Nanobody design review: FMN-dependent NADH-azoreductase

The target was the FMN-dependent NADH-azoreductase from Eubacteriales.

Target sequence: MKLLFINSCVRAESRTLQLCRAYMEGLQKEWTIQEVDLQKESLMPYTEQMLEKRAADIQNHDYSAPGFQYAREFALADAVLIGAPYWDLSFPSSLKVYFEHICVNGITFRYSEAGLPVPMCRARELMYITTCGGYIGERNSADQYIRDLCGMFGIGKVRFFAAEGLDIAENNAALIMAGAKNELSKL

Starting nanobody, numbered sequentially along the chain: QVQLQESGGGLVQAGGSLRLSCAASGRTSFIKYMGWFRQAPGKEREFVAAIRWRGGRTYDADSVKGRFAISRDNAKNTVYLQMNSLKPEDTAVYYCAATVVRDDANEEDNYQYWGQGTQVTVSS

The two are predicted to dock like this:
């Protein structure tokens, strides 16, 4: 079974990446991990020229076009892991760009005759792991955005884990991280 | 590791009240929800109520809405289930549960930690 690991972490010593590693180390032996490291990918926000190419490829039903590589990979994954630090009440902008490249009519979803979205992804579960310097409140737009996307993709089991308070002076960040790794390795 | 200990169960007449407590100990800082499930003899375990650890938003099963109220005391790492207007149908073993992930609060598969249960018996 294939786990698609979407890595939006920036720093080499990313705390979020450490937590993602702990989660993946706890997985059953049958999982093959495919990593998409957003720092190493050539993904860019859509330009007008890119949108014209995308529209033409969709109109021609050319779903094998190179620009749809990420959408095809996402649609075929058996499960998804997102690693994204909690930046500015959300996730890093590179992850938003990735989402724009995978939401492709005809690959990850389609429209029914009645105009309603119909899922086209195989994955039934997604884990979203984040780290936060402070505390995440009850309203979490990043989590909600990802859950809404999963509704369109047909991913019914969406889990969110956060290690919080890592930059609070009174807290022991090393103990928080050790505890978070321990919890994640058992999920 | 999180350990959960229920208390407050017992025998009560229909129309009466009970208050269940669940104390959490150990590594509780990652808890997202705590909640209550119940299992009557011969039936599957079912959701009763849950509360977010931060923010305090509550979730109730339709069968107990208006009669049961879940609350928390974060200083004591304890949740409470106030059960009013009890019916014989409420007779069950009540289990406290906790999850470290945010997902649907009413799905038992989302809960990683469970207590041993406390018996509630409502006599007619």
């Amino acid at each position: 079974m294939k786990l698609l690991f979407i890595n939006s972490c920036v720093r080499a010593e990313s705390r979020t990446l450490q937590l993602c590693r702990a989660y993946m180390e706890g997985l059953q032996k049958e999982w093959t991990i495919q990593e998409v490291d957003l720092q190493k990918e050539s993904l860019m926000p859509y330009t007008e020229q890119m949108l014209e190419k995308r529209a033409a490829d969709i109109q021609n039903h050319d779903y094998s076009a190179p620009g749809f590589q990420y959408a095809r990979e996402f649609a075929l994954a058996d499960a998804v892991l997102i690693g994204a630090p909690y930046w500015d009440l959300s996730f890093p902008s590179s992850l938003k760009v990735y989402f724009e490249h995978i939401c492709v009519n005809g690959i990850t979803f389609r429209y029914s005759e009645a105009g309603l979205p119909v899922p086209m992804c195989r994955a039934r579960e997604l884990m979203y792991i984040t780290t936060c310097g402070g505390y995440i409140g009850e309203r979490n737009s990043a989590d909600q955005y990802i859950r809404d996307l999963c509704g369109m993709f047909g991913i019914g089991k969406v889990r969110f884990f956060a290690a919080e308070g890592l930059d609070i002076a009174e807290n022991n960040a090393a103990l928080i991280m050790a505890g978070a790794k321990n919890e994640l390795s058992k999920l | 590791q999180v350990q959960l200990q229920e208390s407050g169960g017992g025998l009560v007449q229909a129309g009466g009240s009970l208050r269940l407590s669940c104390a959490a100990s150990g590594r509780t800082s990652f808890i997202k929800y705590m909640g209550w499930f119940r299992q009557a003899p011969g039936k599957e375990r079912e959701f009763v109520a849950a509360i977010r650890w931060r923010g305090g938003r509550t979730y109730d099963a339709d069968s107990v809405k208006g009669r049961f109220a879940i609350s928390r005391d974060n200083a004591k790492n304890t949740v409470y289930l106030q059960m009013n207007s009890l019916k014989p149908e409420d007779t069950a073993v009540y289990y406290c549960a906790a999850t470290v992930v945010r997902d649907d609060a009413n799905e038992e598969d989302n809960y990683q930690y469970w207590g041993q249960g406390t018996q509630v018996t409502v006599s007619s």

All structures were computed, and every effect on binding was judged from those models rather than measured.

The first step tested R52F/R57F in the binder's CDR2, and the predicted verdict was a loss. R52 had formed a salt bridge with target E138, a loop residue that R57 only grazed. The variant could not be placed reliably on the target. Phenylalanine cannot pair with a carboxylate, so losing the bridge was a plausible cause, although the two mutations were not separated. The starting sequence remained the working design.

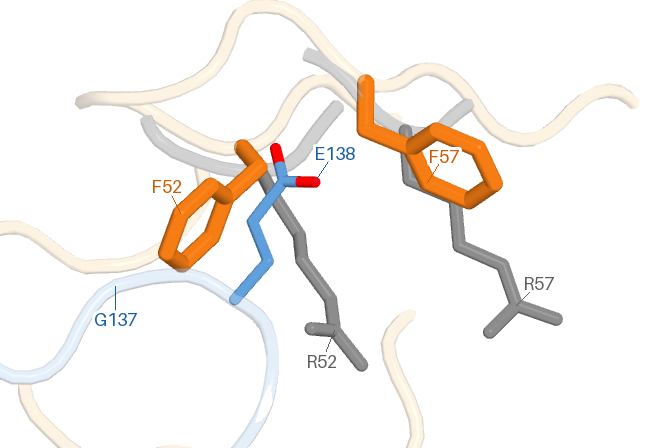
R52F/R57F beside target G137 and E138, with old side chains in gray, new ones in orange and target residues in blue. Only one of the repeated predictions is pictured each time, with dashes for its possible hydrogen bonds; some don't hold up in repeat predictions, and the text doesn't count them.

Variant F30Y/V101Y was predicted to lower affinity. In the binder's CDR1, F30 had rested against target F161 and a helical stretch comprising I176, G179, A180 and E183. In CDR3, V101 had lain against target R159 and L187. No dependable model of the new complex emerged. An added hydroxyl may have been costly to bury in the largely nonpolar patch around F30, or a ring may have been too large in place of V101. Neither mutation was kept.

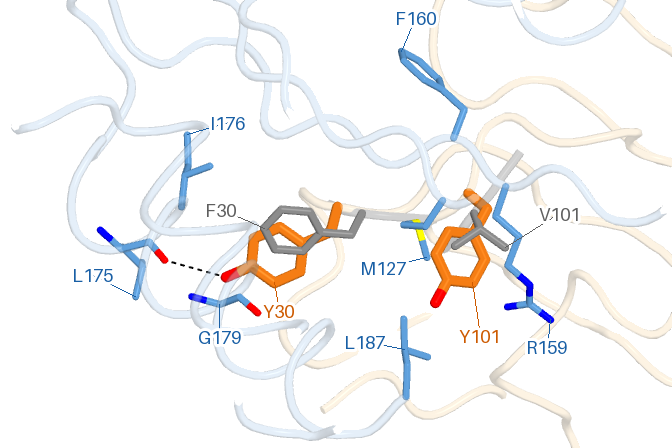
F30Y/V101Y among target residues including R159, I176, G179 and L187.

The thing to know about V100G was that it weakened the modelled interaction. This CDR3 valine had sat against target F161 and E183, spanning a strand and a helix, and without it the binding arrangement became uncertain. Glycine removes the side chain and frees the backbone, so both lost packing and a looser loop could have contributed. The valine stayed.

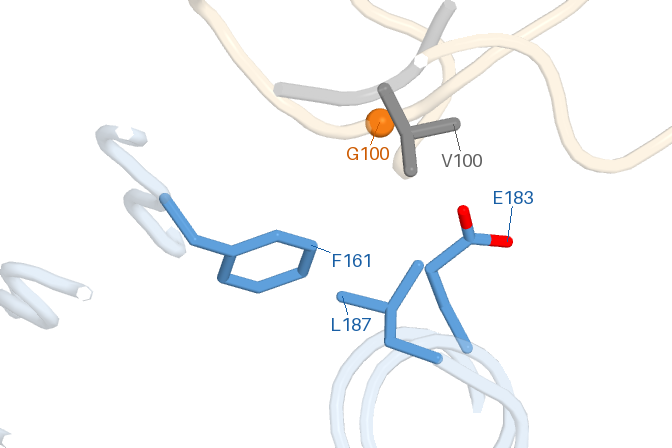
V100G with target F161, E183 and L187.

For Y113N, also in CDR3, the computed verdict was a loss. The tyrosine had hydrogen-bonded to target E183 and K186 while leaning on E183. Asparagine can form hydrogen bonds too, but was probably too short to reach the same partners, and it offered no ring for packing. The variant gave no trustworthy structure against which to check this, and it was dropped.

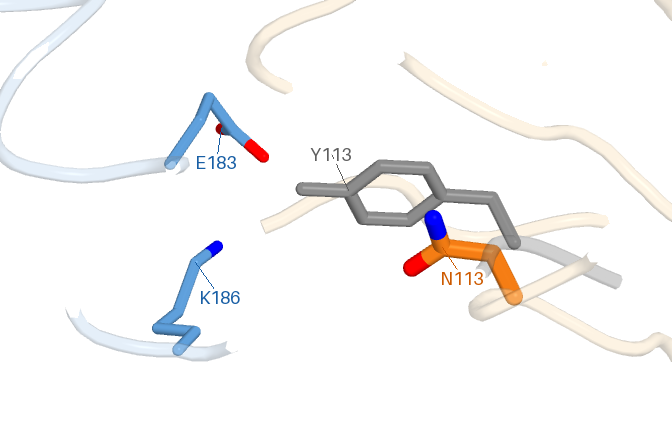
Y113N next to target E183 and K186.

The R52S/Y113D variant came out as affinity-lowering in the prediction. It removed both the CDR2 arginine that paired with target E138 and the CDR3 tyrosine that bonded to target E183 and K186. Its own contacts could not be established. Serine lacks the charge for a salt bridge, and aspartate might have been repelled by E183, but the share of each was unknown. The working design was unchanged.

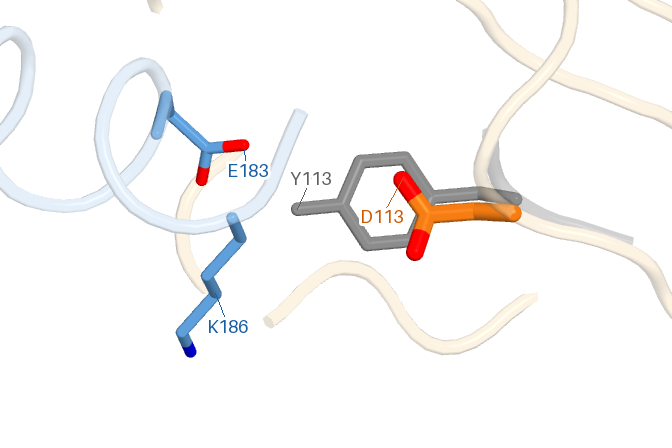
The Y113D mutation with target E183 and K186.

D103Y was expected to weaken the interaction with the target. The CDR3 aspartate had made a salt bridge to target R147 and rested against target R159, whereas the tyrosine variant found no convincing placement. A small acid suits a site flanked by arginines, and a bulky neutral ring presumably sacrificed the charge pairing, the fit or both. D103 was retained.

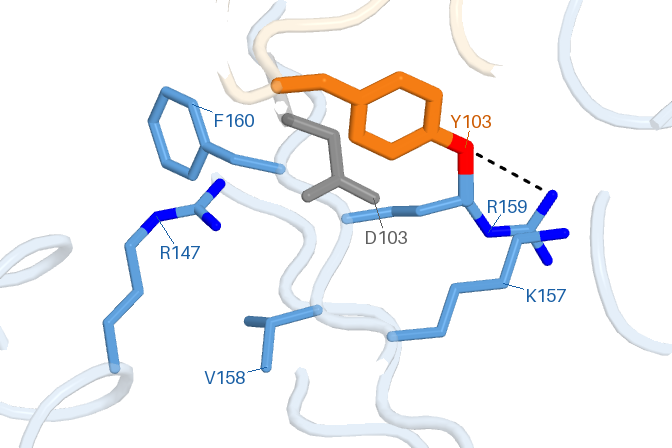
D103Y near target R147, K157, V158, R159 and F160.

The next step assessed F30H/Y113R and returned a predicted loss. Histidine put a smaller, more polar ring where binder F30 had covered target F161 and the neighbouring helix. Arginine, replacing binder Y113, could in principle have paired with target E183, but would also have brought positive charge near target K186. The modelled complex was too uncertain to say which mattered, and both mutations were discarded.

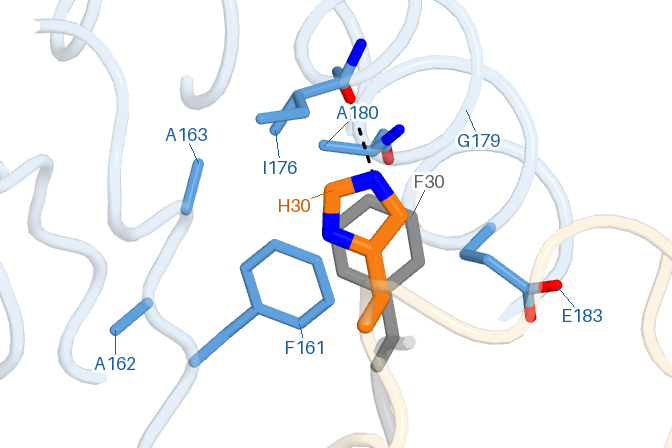
The F30H mutation amid target residues including F161, I176, G179, A180 and E183.

Variant V100I/V101I was predicted to lower affinity. Binder V100 had contacted target F161 and E183, and V101 had contacted target R159 and L187. Each mutation added just one carbon and preserved the branched, nonpolar character, yet the binder no longer docked convincingly. This suggested that at least one site had little spare room. Both valines were kept.

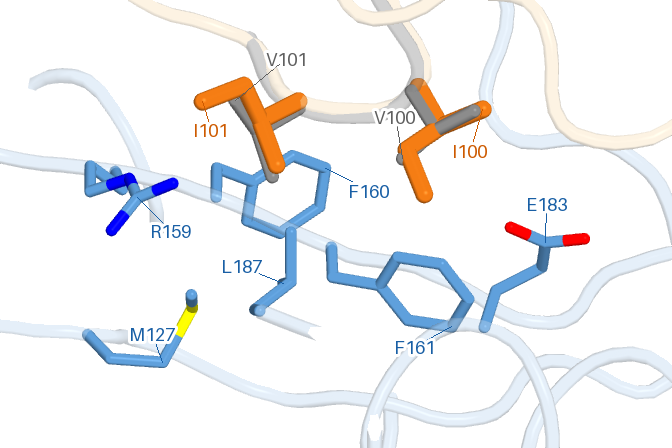
V100I/V101I with target residues including R159, F161, E183 and L187.

The main point about Y113W was that it weakened the predicted interaction. Tryptophan kept an aromatic surface at this binder position, but was larger and lacked the hydroxyl suited to bonding with target E183 and K186. No reliable new contacts could be read. Together with Y113N, this implied that the site favored tyrosine's particular combination of ring, reach and polar tip. The tyrosine stayed.

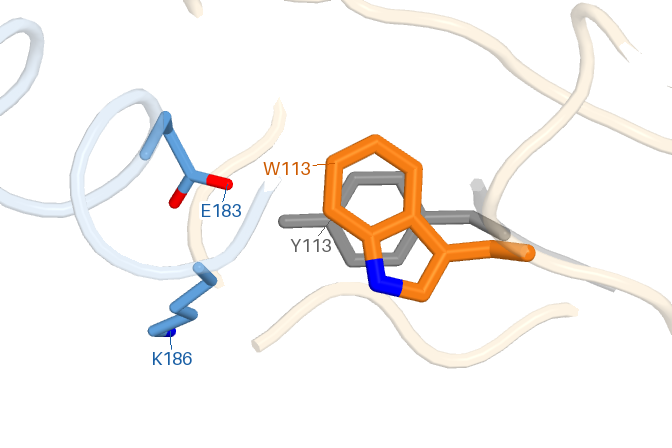
Y113W alongside target E183 and K186.

On G56V/N110K, the computed verdict was a loss. G56 in CDR2 had only brushed target E138, as N110 in CDR3 had brushed target K157 and R159. Such slight contacts did not explain the result, and the variant's position on the target was unresolved. Valine may have strained a turn that needed glycine, or lysine may have been repelled by the basic target residues. The starting sequence was still the working design.

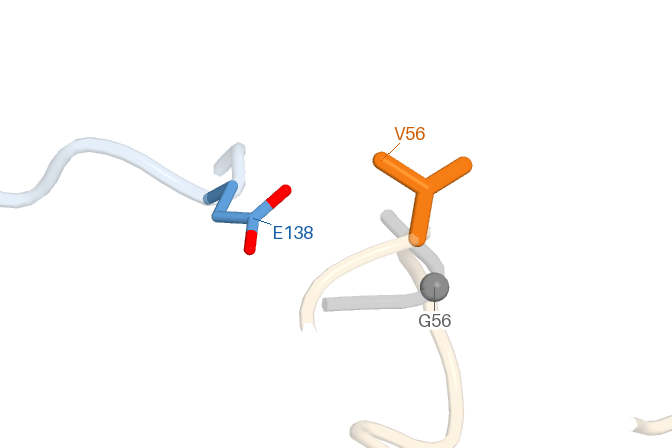
G56V near target E138, with the variant overlaid on the working design's pose.

Variant K32F was predicted to enhance affinity. The CDR1 lysine had formed a salt bridge with target E164, while the phenylalanine made no consistent contact with the target. Elsewhere, binder R27 gained packing against target N182 and binder R102 against target D143, and binder V101 lost its contact with target L187. The benefit therefore seemed indirect, perhaps arising from a change in how the loops sat, and that salt bridge appeared dispensable. K32F entered the working design.

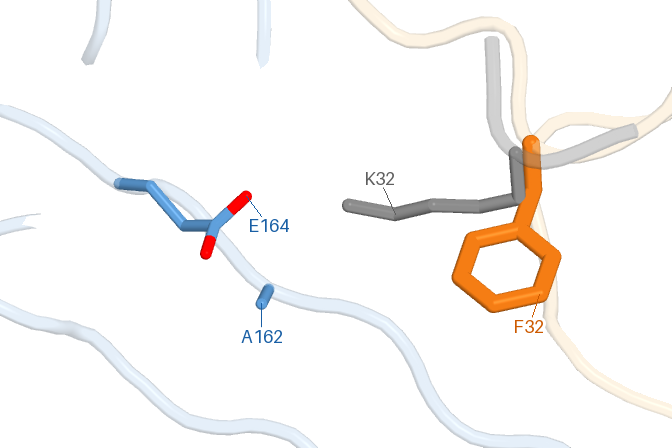
K32F with target A162 and E164.

S29Q, added on that background, strengthened the modelled interaction. Neither serine nor glutamine at this CDR1 position touched the target persistently, so the contacts offered no explanation. An influence on the loop carrying binder F30 was possible but unproven. S29Q was carried forward with K32F.

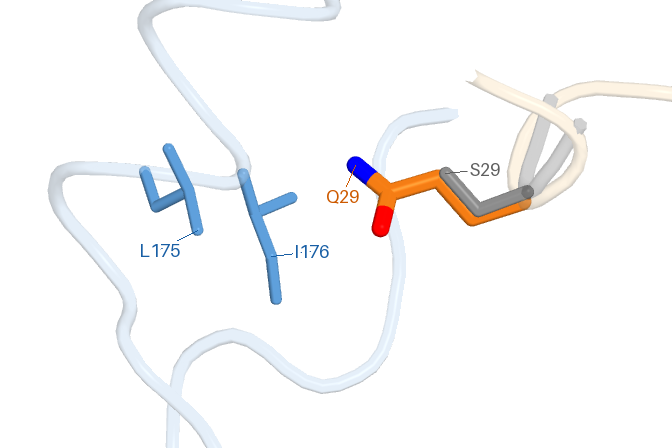
S29Q in the vicinity of target L175 and I176.

M34V/Q112I was evaluated next, and the predicted verdict was a gain. Binder position 34, in CDR1, had no lasting target contact before or after. In CDR3, isoleucine lay against target L187 as the glutamine had, and binder V100 now reached L187 as well. A nonpolar partner for that leucine made chemical sense, but M34V could have acted from within the fold, so neither mutation earned the credit alone. Both joined the working design.

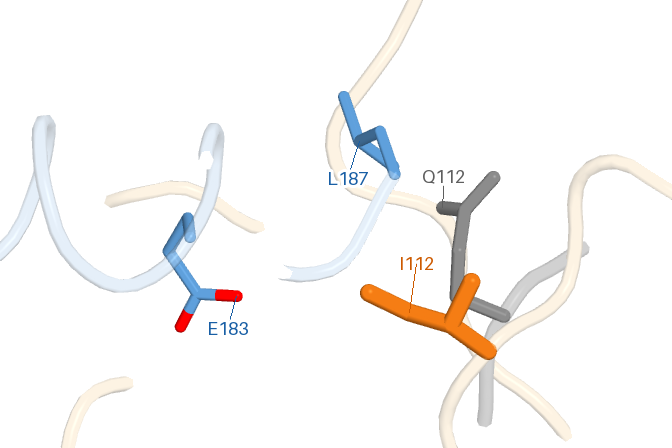
The Q112I mutation beside target E183 and L187.

Variant D103E was computed to be affinity-lowering. In the working design at this point, binder D103 packed against target R159 and no longer showed its initial salt bridge to target R147. Glutamate merely skimmed target R147 and the stretch from G156 to R159, and binder V100 lost its packing with target L187. Since the charge was unchanged, the extra length probably disturbed the seating of CDR3. The aspartate was kept.

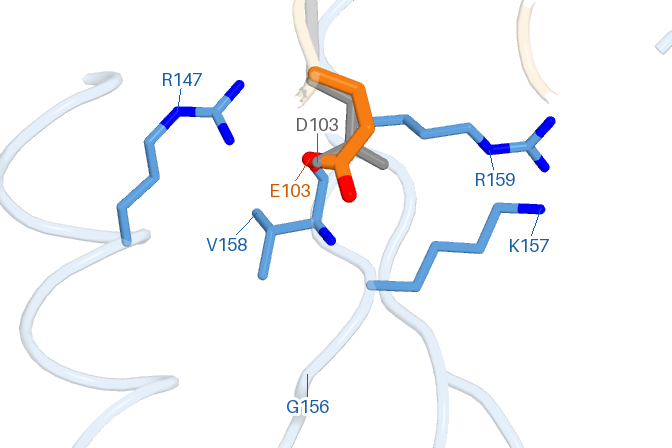
D103E with target R147, G156, K157, V158 and R159.

What stood out about V101W/D103I was that it greatly weakened the predicted interaction. Binder V101 had by then been resting on target R159 and F161, with binder D103 also against R159. The variant yielded no credible bound structure. Tryptophan may have crowded the target strand, and isoleucine removed an acid from basic surroundings. Both readings agreed with earlier steps at these positions, though neither mutation was tested alone. The pair was rejected.

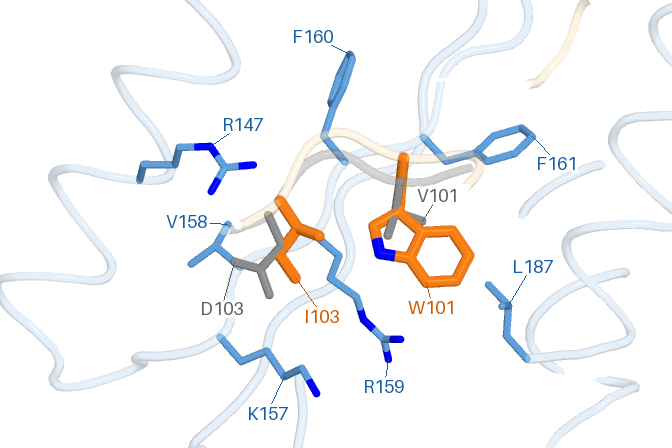
V101W/D103I among target residues including R147, R159, F161 and L187.

The best design overall carried S29Q/K32F/M34V/Q112I. It was predicted to bind far better than the starting nanobody, and its interface was modelled with confidence.

Final sequence: QVQLQESGGGLVQAGGSLRLSCAASGRTQFIFYVGWFRQAPGKEREFVAAIRWRGGRTYDADSVKGRFAISRDNAKNTVYLQMNSLKPEDTAVYYCAATVVRDDANEEDNYIYWGQGTQVTVSS

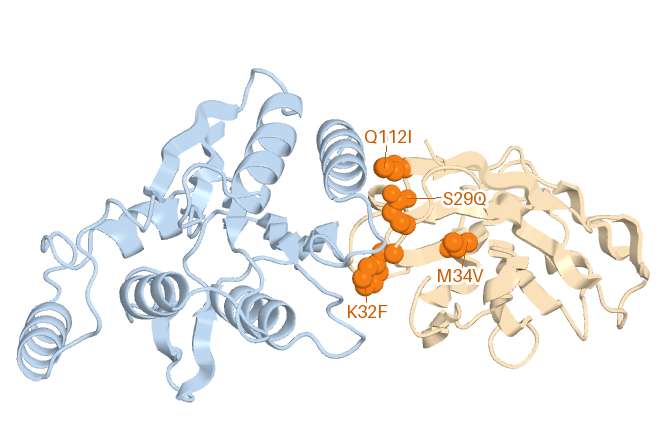
The whole final complex, with the target in pale blue, the binder in pale orange and the S29Q/K32F/M34V/Q112I side chains as orange spheres.

The predictions favored a binder that covered target F161 and the nearby surface from I176 to L187 with closely fitted nonpolar side chains. On the binder, that meant phenylalanine at 30 and compact valines at 100 and 101, with isoleucine at 112 against target L187, a choice supported only in combination with V34. They also favored tyrosine at 113, bonding to target E183 and K186, and a short acid at 103 beside target R159. Binder F32 and Q29 helped without steady contacts of their own, which made supporting positions in CDR1 look like reasonable places to explore.

Charged contacts surrounded this core in the final model. Binder R27 paired with target E183, R54 with target E164, and R102 with target D143, while the R102 backbone hydrogen-bonded to that of target F160. These arginines were never mutated, so the case for keeping them rested on their contacts alone. Both variants that replaced binder R52 fared worse, though each carried another mutation and its salt bridge was absent from the final model. The predictions argued against stripping the side chain from binder position 100, replacing Y113, or lengthening D103. With the weaker evidence of paired mutations, they also disfavored more polar rings at 30 and added bulk at 100 and 101.